Designing a minibinder against an mRNA interferase

The target is an mRNA interferase from the Terrabacteria group.

Target sequence: MIRRGDIHSVNLDPTRGSEANKRRPAVIVSNNEANATATRLGRGVITVVPVTSNIERIYPFQVLLAAVDTGLDRNSKAQAEQIRSIAVERVGARLGVVPNAIMLEIDEALRLHLGL

Starting binder sequence: QSEEEKEAVMRIAEASYEELSKIIGERRAKIAVSSLLRRYGHLPPKEFRENAEEYIALLKEVYGQ

Computed backbone of the complex, before any changes:
């Protein structure tokens, strides 16, 4: 359902009136036990690392996500410095998956940026 | 990648560790060098050095004092 390393469409901003929700890809980084509980209860939070297709510059705490490796429609990057918690109901459709080797890079990026 | 090239990459990584330690401390420098080797360790030594220099420069830009 919602699993660590999957890429989902997520709604990151609140909607005001007739404003469209801003959706973007994000990598699920919370553990699967927490993810399963939030999904089962229909409430709680999922921790994500947002993804952007702006890859002009890739900092050490950011990770390239090639379209061919992930199933995304364009080359992108995971922005570990933008890690955030979102309500489980903001998690939409699965867009792709991060290969295990690249998830290791995301783990290192998170540890580097968060001081862990 | 030849054994000589692997040794050259590792010498560059050690130099990178020493520089990174001064910027972000020893614990995070170990993480950063692991990241460098994972991302670029398979490249020829000249390319590895160039990528390591850029990586360090970008870290200094954000974490440097």
């Amino acid at each position: 359902m919602i699993r660590r390393g999957d890429i989902h469409s997520v709604n990151l901003d609140p909607t005001r009136g007739s404003e469209a929700n801003k959706r973007r890809p994000a990598v699920i980084v919370s553990n699967n036990e927490a993810n399963a509980t939030a999904t089962r209860l229909g409430r709680g939070v999922i921790t994500v690392v947002p993804v952007t297709s702006n890859i002009e510059r890739i900092y050490p705490f950011q990770v390239l996500l090639a379209a061919v490796d992930t199933g995304l429609d364009r080359n992108s990057k995971a922005q570990a410095e933008q890690i955030r918690s979102i309500a489980v109901e903001r998690v939409g459709a699965r867009l792709g998956v991060v290969p295990n080797a690249i998830m290791l890079e995301i783990d290192e990026a998170l540890r580097l940026h968060l001081g862990l | 990648q030849s054994e000589e090239e692997k040794e050259a990459v590792m010498r560059i990584a050690e130099a990178s560790y020493e520089e990174l330690s001064k910027i972000i401390g020893e614990r995070r420098a170990k993480i950063a060098v692991s990241s460098l080797l994972r991302r670029y360790g398979h490249l020829p030594p000249k390319e590895f050095r160039e990528n390591a220099e850029e990586y360090i420069a970008l870290l200094k830009e954000v974490y440097g004092q």

All structures and binding outcomes here come from computational prediction, and none has been measured.

1. Should a variant with arginine in place of Ile23, glutamine in place of Ser35 and methionine in place of Arg39 be considered a downgrade from the starting binder? Yes, a predicted downgrade. Arg39 hydrogen-bonds to the backbone of target Pro60 and Gln62 and forms a salt bridge with target Glu105. Methionine can do neither, and rests against target Ile58 and Leu64 in a different binding pose. The binder's Gln35 reaches target Gln62 and Glu105, while position 23 makes no lasting contact either way. No substitution can be blamed alone.

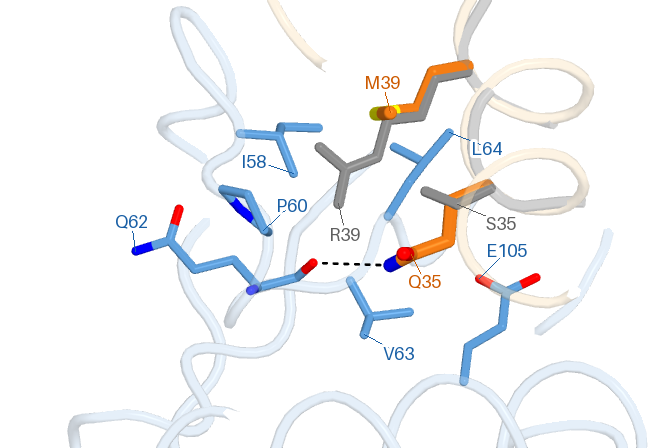
Methionine for Arg39 and glutamine for Ser35 near target Ile58, Gln62, Leu64 and Glu105, with the old binder overlaid on the new pose (old side chains gray, new orange, target blue). Here and below, any dashes link polar atoms that lie close in one sampled model; a bond that most other predictions lack is treated as absent in the text.

2. With aspartate in place of Ala32, glutamate in place of Tyr55 and glycine in place of Tyr63, how well does the binder bind? Probably far less well, and no reliable pose emerges. Tyr55 had covered target Pro60, and Tyr63 had met target Phe61 and His113. Removing both rings while adding charge near target Leu112 plausibly spoils a largely nonpolar contact.

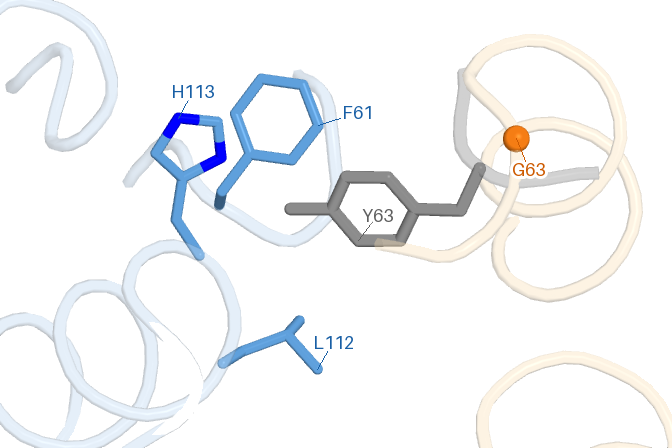
Glycine for Tyr63, overlaid on the earlier pose, with target Phe61, Leu112 and His113.

3. Is binding lower or higher with lysine in place of Arg28, methionine in place of Arg39 and leucine in place of Glu61? Lower, by prediction. Methionine again trades polar bonds for contact with target Ile58 and Leu64, Leu61 gives up glutamate's salt bridge to target Arg57, and Lys28 only grazes the target. The binder also shifts, blurring each substitution's share.

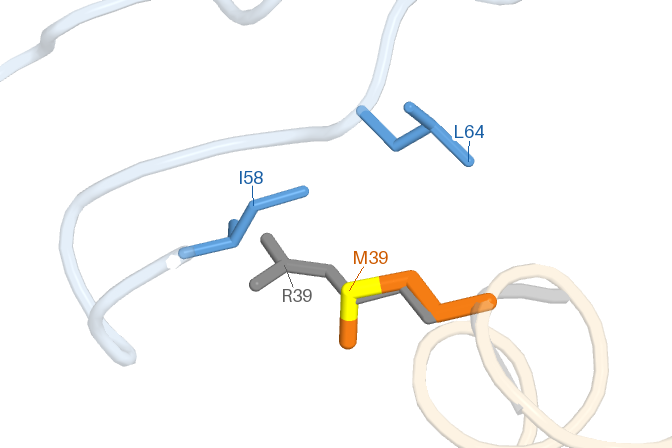
Methionine for Arg39 beside target Ile58 and Leu64, with the old binder overlaid on the new pose.

4. Which way does affinity move with tyrosine in place of Glu61 and leucine in place of both Val62 and Tyr63? Sharply upward, the prediction says. Where valine touched target Tyr59 and Phe61, Leu62 lies against target Pro60, Phe61 and Leu112. Leu63 leaves target Phe61 and His113 for Leu112, and Tyr61 has no lasting contact. As the pose shifts, the binder's Arg28 gains a salt bridge to target Glu108. Better hydrophobic fit may explain the gain, but the credit is shared, and all three substitutions enter the new incumbent.

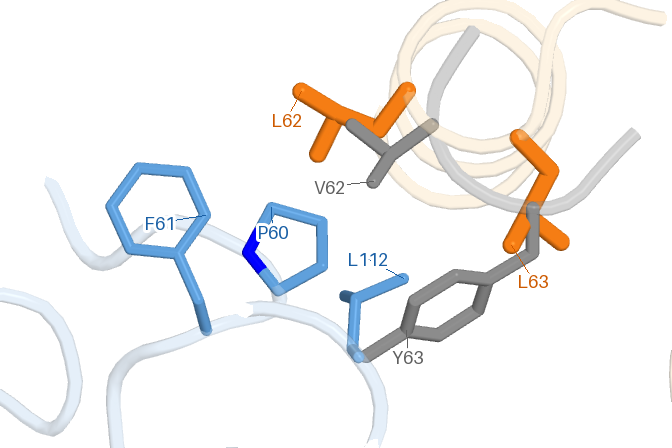
Leucines for Val62 and Tyr63 near target Pro60, Phe61 and Leu112, with the old binder overlaid on the new pose.

5. Is histidine in place of Arg39 a downgrade from the incumbent? Yes, a large one in the prediction. Both side chains touch target Ile58 and Leu64, but arginine's hydrogen bonds to the backbone of target Ile58 and Gln62 give way to bonding with that of Leu64. The rigid, polar ring may fit this spot poorly.

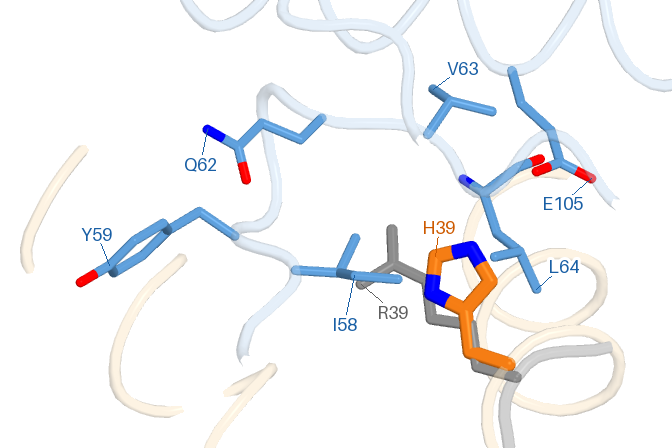
Histidine for Arg39 with target Ile58, Gln62 and Leu64.

6. How well does the binder bind with glutamate in place of Leu58? Probably better than before. Leucine rested on target Tyr59 and Pro60. Glutamate keeps the proline contact and adds a salt bridge to target Arg57, so its carbon stem and charged tip both seem useful. This variant becomes the incumbent.

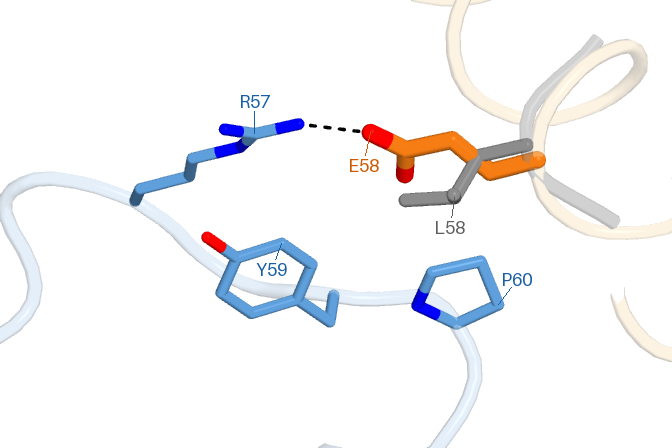
Glutamate for Leu58 with target Arg57, Tyr59 and Pro60.

7. Is binding lower or higher with glutamate in place of Arg28, lysine in place of Arg39 and serine in place of Glu54? Much lower, as modelled, with no dependable pose. Arg28 had paired with target Glu108, and Glu54 with target Arg57. Reversing one charge and removing the other could be costly, and lysine cannot reproduce all of Arg39's hydrogen bonding.

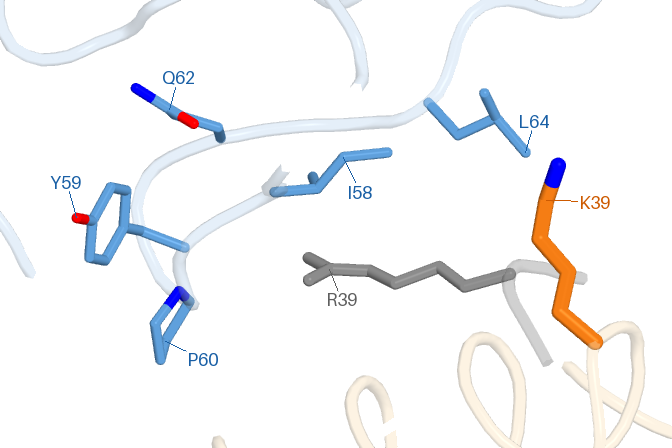
Lysine for Arg39, overlaid on the earlier pose, with target Ile58, Tyr59 and Gln62.

8. In which direction does phenylalanine in place of Leu62 shift affinity? Downward, and likely a long way. The ring keeps target Phe61 and picks up Tyr59, but loses target Pro60 and Leu112. This suggests that the site needs leucine's shape as well as its hydrophobicity.

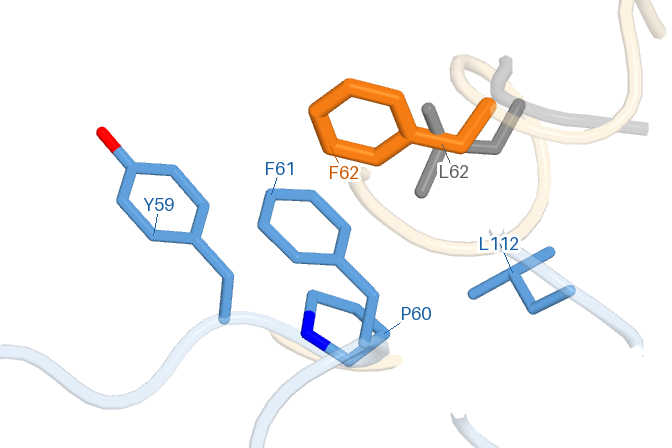
Phenylalanine for Leu62 with target Tyr59, Pro60, Phe61 and Leu112.

9. Should histidine in place of Tyr55 count as a downgrade? Yes, a predicted one. Either ring sits on target Pro60, though the binder's Arg39 loses its bond to the backbone of target Tyr59. Prolines stack well against aromatic faces, and the smaller, more polar histidine may offer a poorer one.

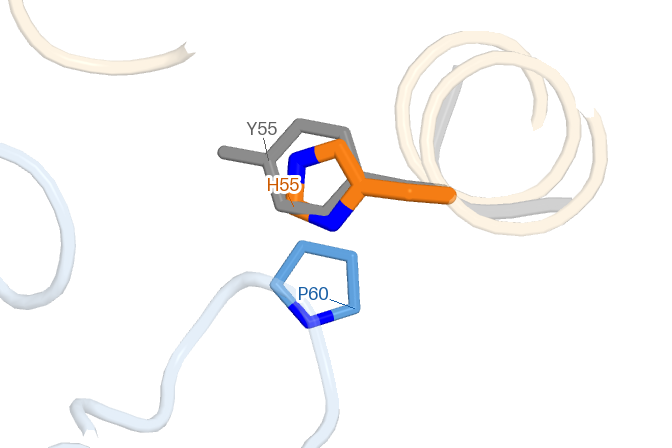
Histidine for Tyr55 with target Pro60.

10. With tyrosine in place of Arg28, isoleucine in place of Arg38 and methionine in place of Leu63, how does the binder fare? Probably far worse, and its placement is uncertain. The salt bridges from Arg28 to target Glu108 and from Arg38 to target Asp69 and Glu105 become impossible. That seems a likelier cause than the milder change beside target Leu112, though the effects are not separated.

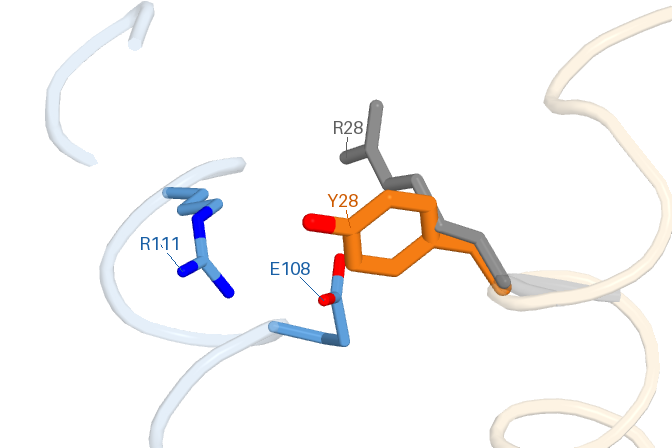
Tyrosine for Arg28, overlaid on the earlier pose, with target Glu108 and Arg111.

11. Is binding lower or higher with glutamate in place of Arg27, glutamine in place of Glu58 and isoleucine in place of Leu63? It is predicted to be lower. Position 27 escapes the like charge of target Arg111 but forfeits its salt bridge to target Glu108. Gln58 keeps target Pro60 without the bridge to Arg57. Ile63 merely brushes target Leu112, which the binder's Leu59 also releases. Any of these losses could contribute.

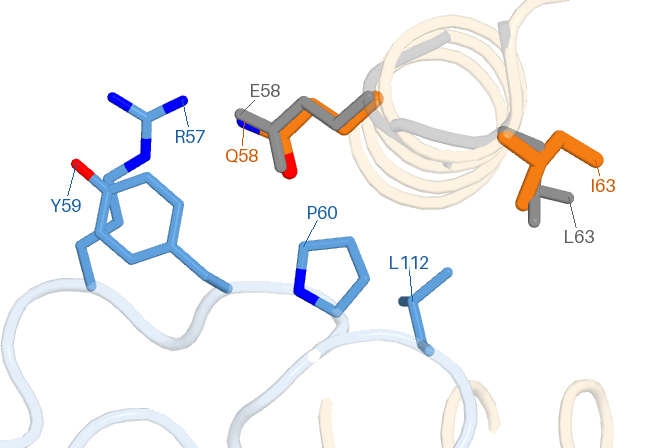
Glutamine for Glu58 and isoleucine for Leu63 with target Arg57, Pro60 and Leu112.

12. Which way does isoleucine in place of Arg39 move affinity? Neither way; it is likely about unchanged, and the incumbent stays. Hydrogen bonds to the backbone of target Ile58, Tyr59 and Gln62 disappear, while isoleucine nestles against target Ile58 and Leu64. Nonpolar packing apparently can replace those bonds, so their loss alone cannot explain the histidine result.

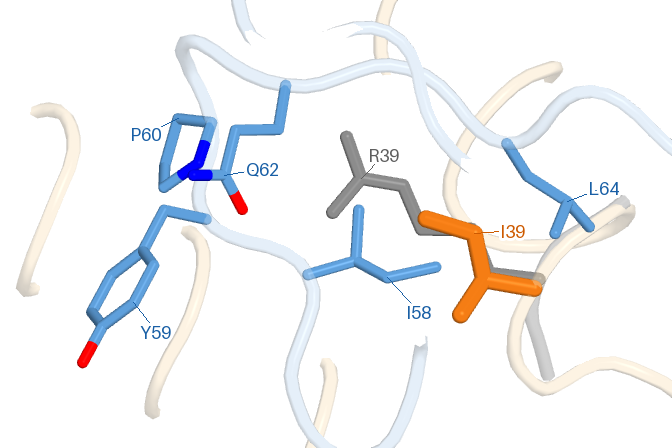
Isoleucine for Arg39 with target Ile58, Tyr59, Gln62 and Leu64.

13. Is asparagine in place of Arg28 a downgrade? Yes, a severe one by prediction, leaving no trustworthy pose. Arginine lies along target Glu108 and pairs with its charge. Asparagine is short and neutral, and since it is the only substitution, we can infer that reach, charge or both matter here.

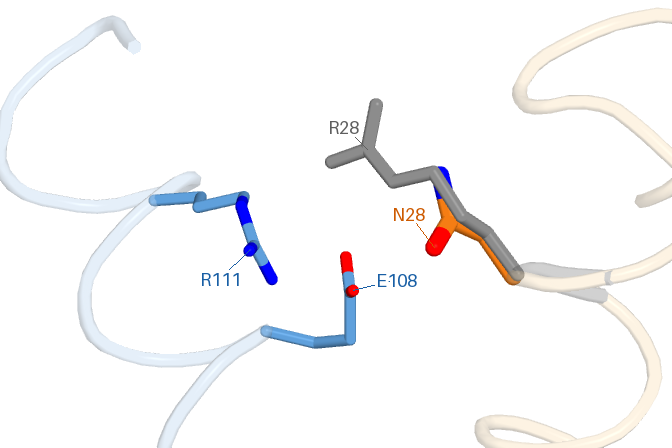
Asparagine for Arg28, overlaid on the earlier pose, with target Glu108 and Arg111.

14. How well does the binder bind with asparagine in place of Ser35? Probably much less well, with no clear pose. Serine sits against target Glu105 and hydrogen-bonds to it. Asparagine can donate hydrogen bonds too, so the trouble may be its extra bulk.

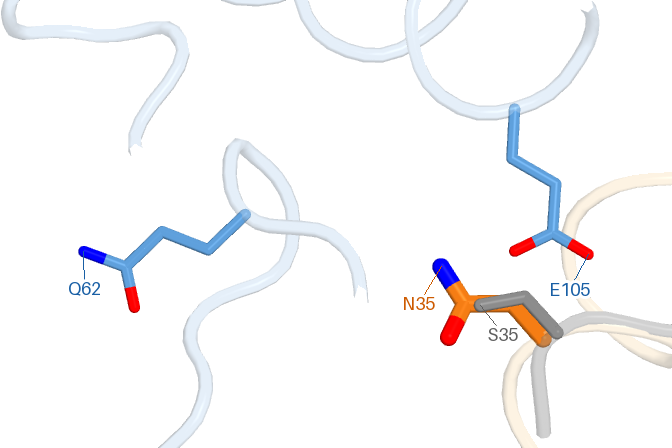
Asparagine for Ser35 with target Gln62 and Glu105.

15. Is binding lower or higher with glutamate in place of both Ile31 and Arg39, and phenylalanine in place of Tyr40? Far lower in the model, which finds no convincing pose. Ile31 had rested on target Leu104, Glu105 and Glu108, where another acid would probably be repelled. Glu39 offers neither arginine's hydrogen-bond donors nor a hydrophobic tip, while Tyr40 had only skimmed target Ile58. The blame cannot be divided.

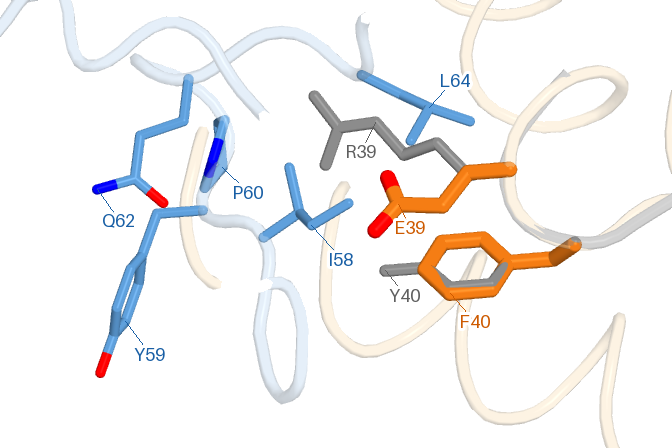
Glutamate for Arg39 and phenylalanine for Tyr40, overlaid on the earlier pose, with target Ile58, Tyr59 and Gln62.

16. In which direction does lysine in place of Arg38 shift affinity? Steeply downward, in all likelihood, and no pose is well supported. Arginine bridges target Asp69 and Glu105, bonds to the backbone of target Leu64, and lies against target Leu64 and Ile102. Lysine keeps the charge, but its single amino group probably cannot serve so many partners.

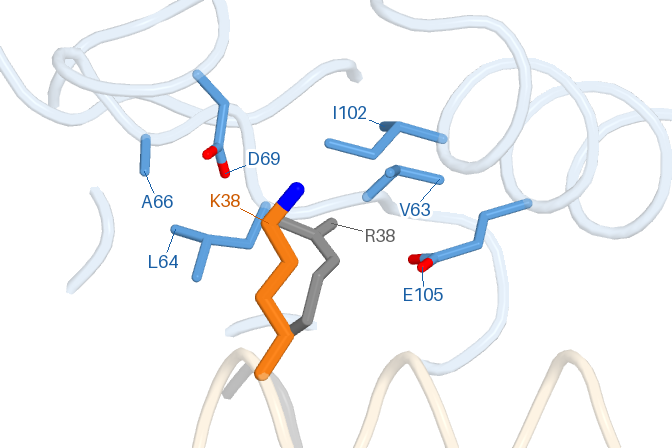
Lysine for Arg38, overlaid on the earlier pose, with target Leu64, Asp69, Ile102 and Glu105.

17. Is a variant with alanine in place of Arg27, valine in place of Arg28 and aspartate in place of Glu58 a downgrade? Yes, a large predicted downgrade. Both salt bridges to target Glu108 vanish, although Val28 still touches it. Asp58 retains the bridge to target Arg57, so suspicion falls mainly on the lost arginines, without proof.

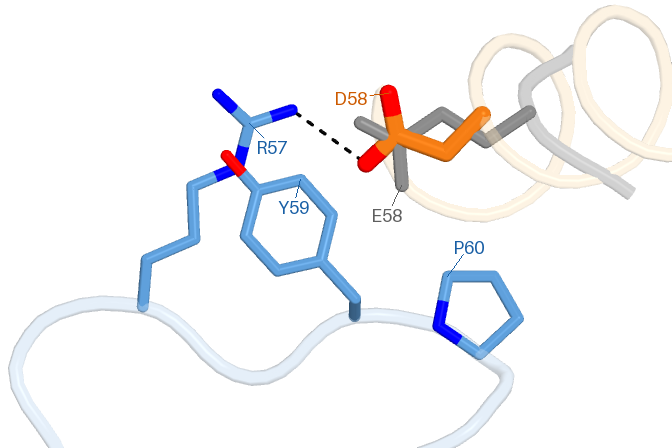
Aspartate for Glu58 with target Arg57, Tyr59 and Pro60.

18. With serine in place of Tyr55, how well does the binder bind? Probably far less well. Serine scarcely reaches target Pro60, and the binder's Arg39 again loses its bond to target Tyr59. The progression from tyrosine through histidine to serine suggests that this proline needs broad cover.

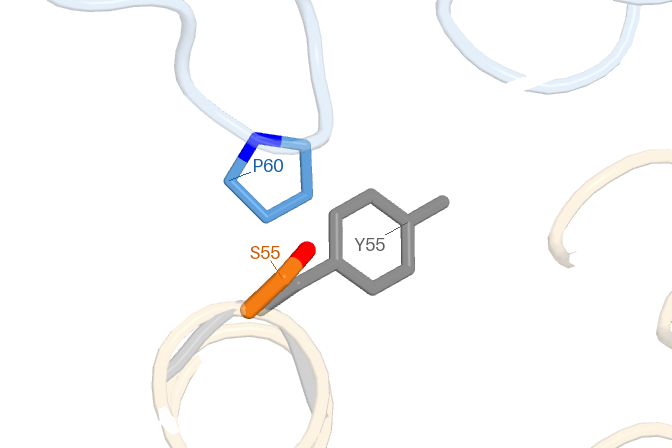
Serine for Tyr55 with target Pro60.

The best design overall is variant 6, which carries Glu58, Tyr61, Leu62 and Leu63. It has a confidently modelled interface and is predicted to bind far better than the starting binder.

Final binder sequence: QSEEEKEAVMRIAEASYEELSKIIGERRAKIAVSSLLRRYGHLPPKEFRENAEEYIAELKYLLGQ

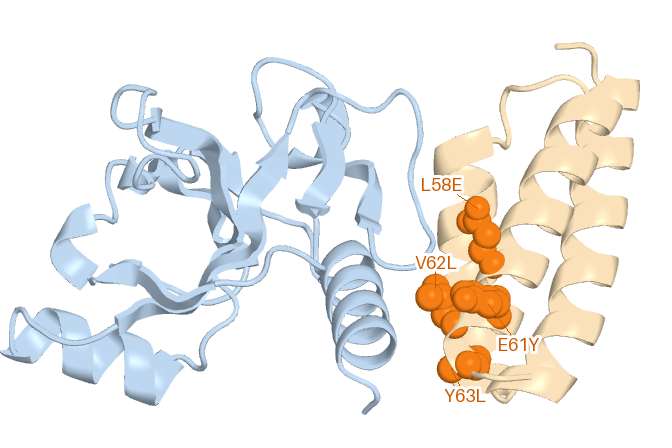
The final complex, target pale blue and binder pale orange, with side chains that differ from the start as orange spheres.

What, then, does this target want? Along the binder's second helix, the predictions favor arginine at 28 facing target Glu108, arginine at 38 spanning target Asp69 and Glu105, and a small serine at 35. Arg27 and Ile31 also meet the target's acidic helix, though neither is tested alone. Position 39 accepts arginine or isoleucine.

Along the third helix, they favor tyrosine at 55 over target Pro60, glutamate at 58 joining Glu54 beside target Arg57, and leucines at 62 and 63 joining Leu59 against target Leu112. They disfavor lysine at 38, asparagine at 28 or 35, histidine at 39, phenylalanine at 62 and smaller side chains at 55. On the evidence of combined substitutions only, acids facing target Glu105 and Glu108 also look best avoided.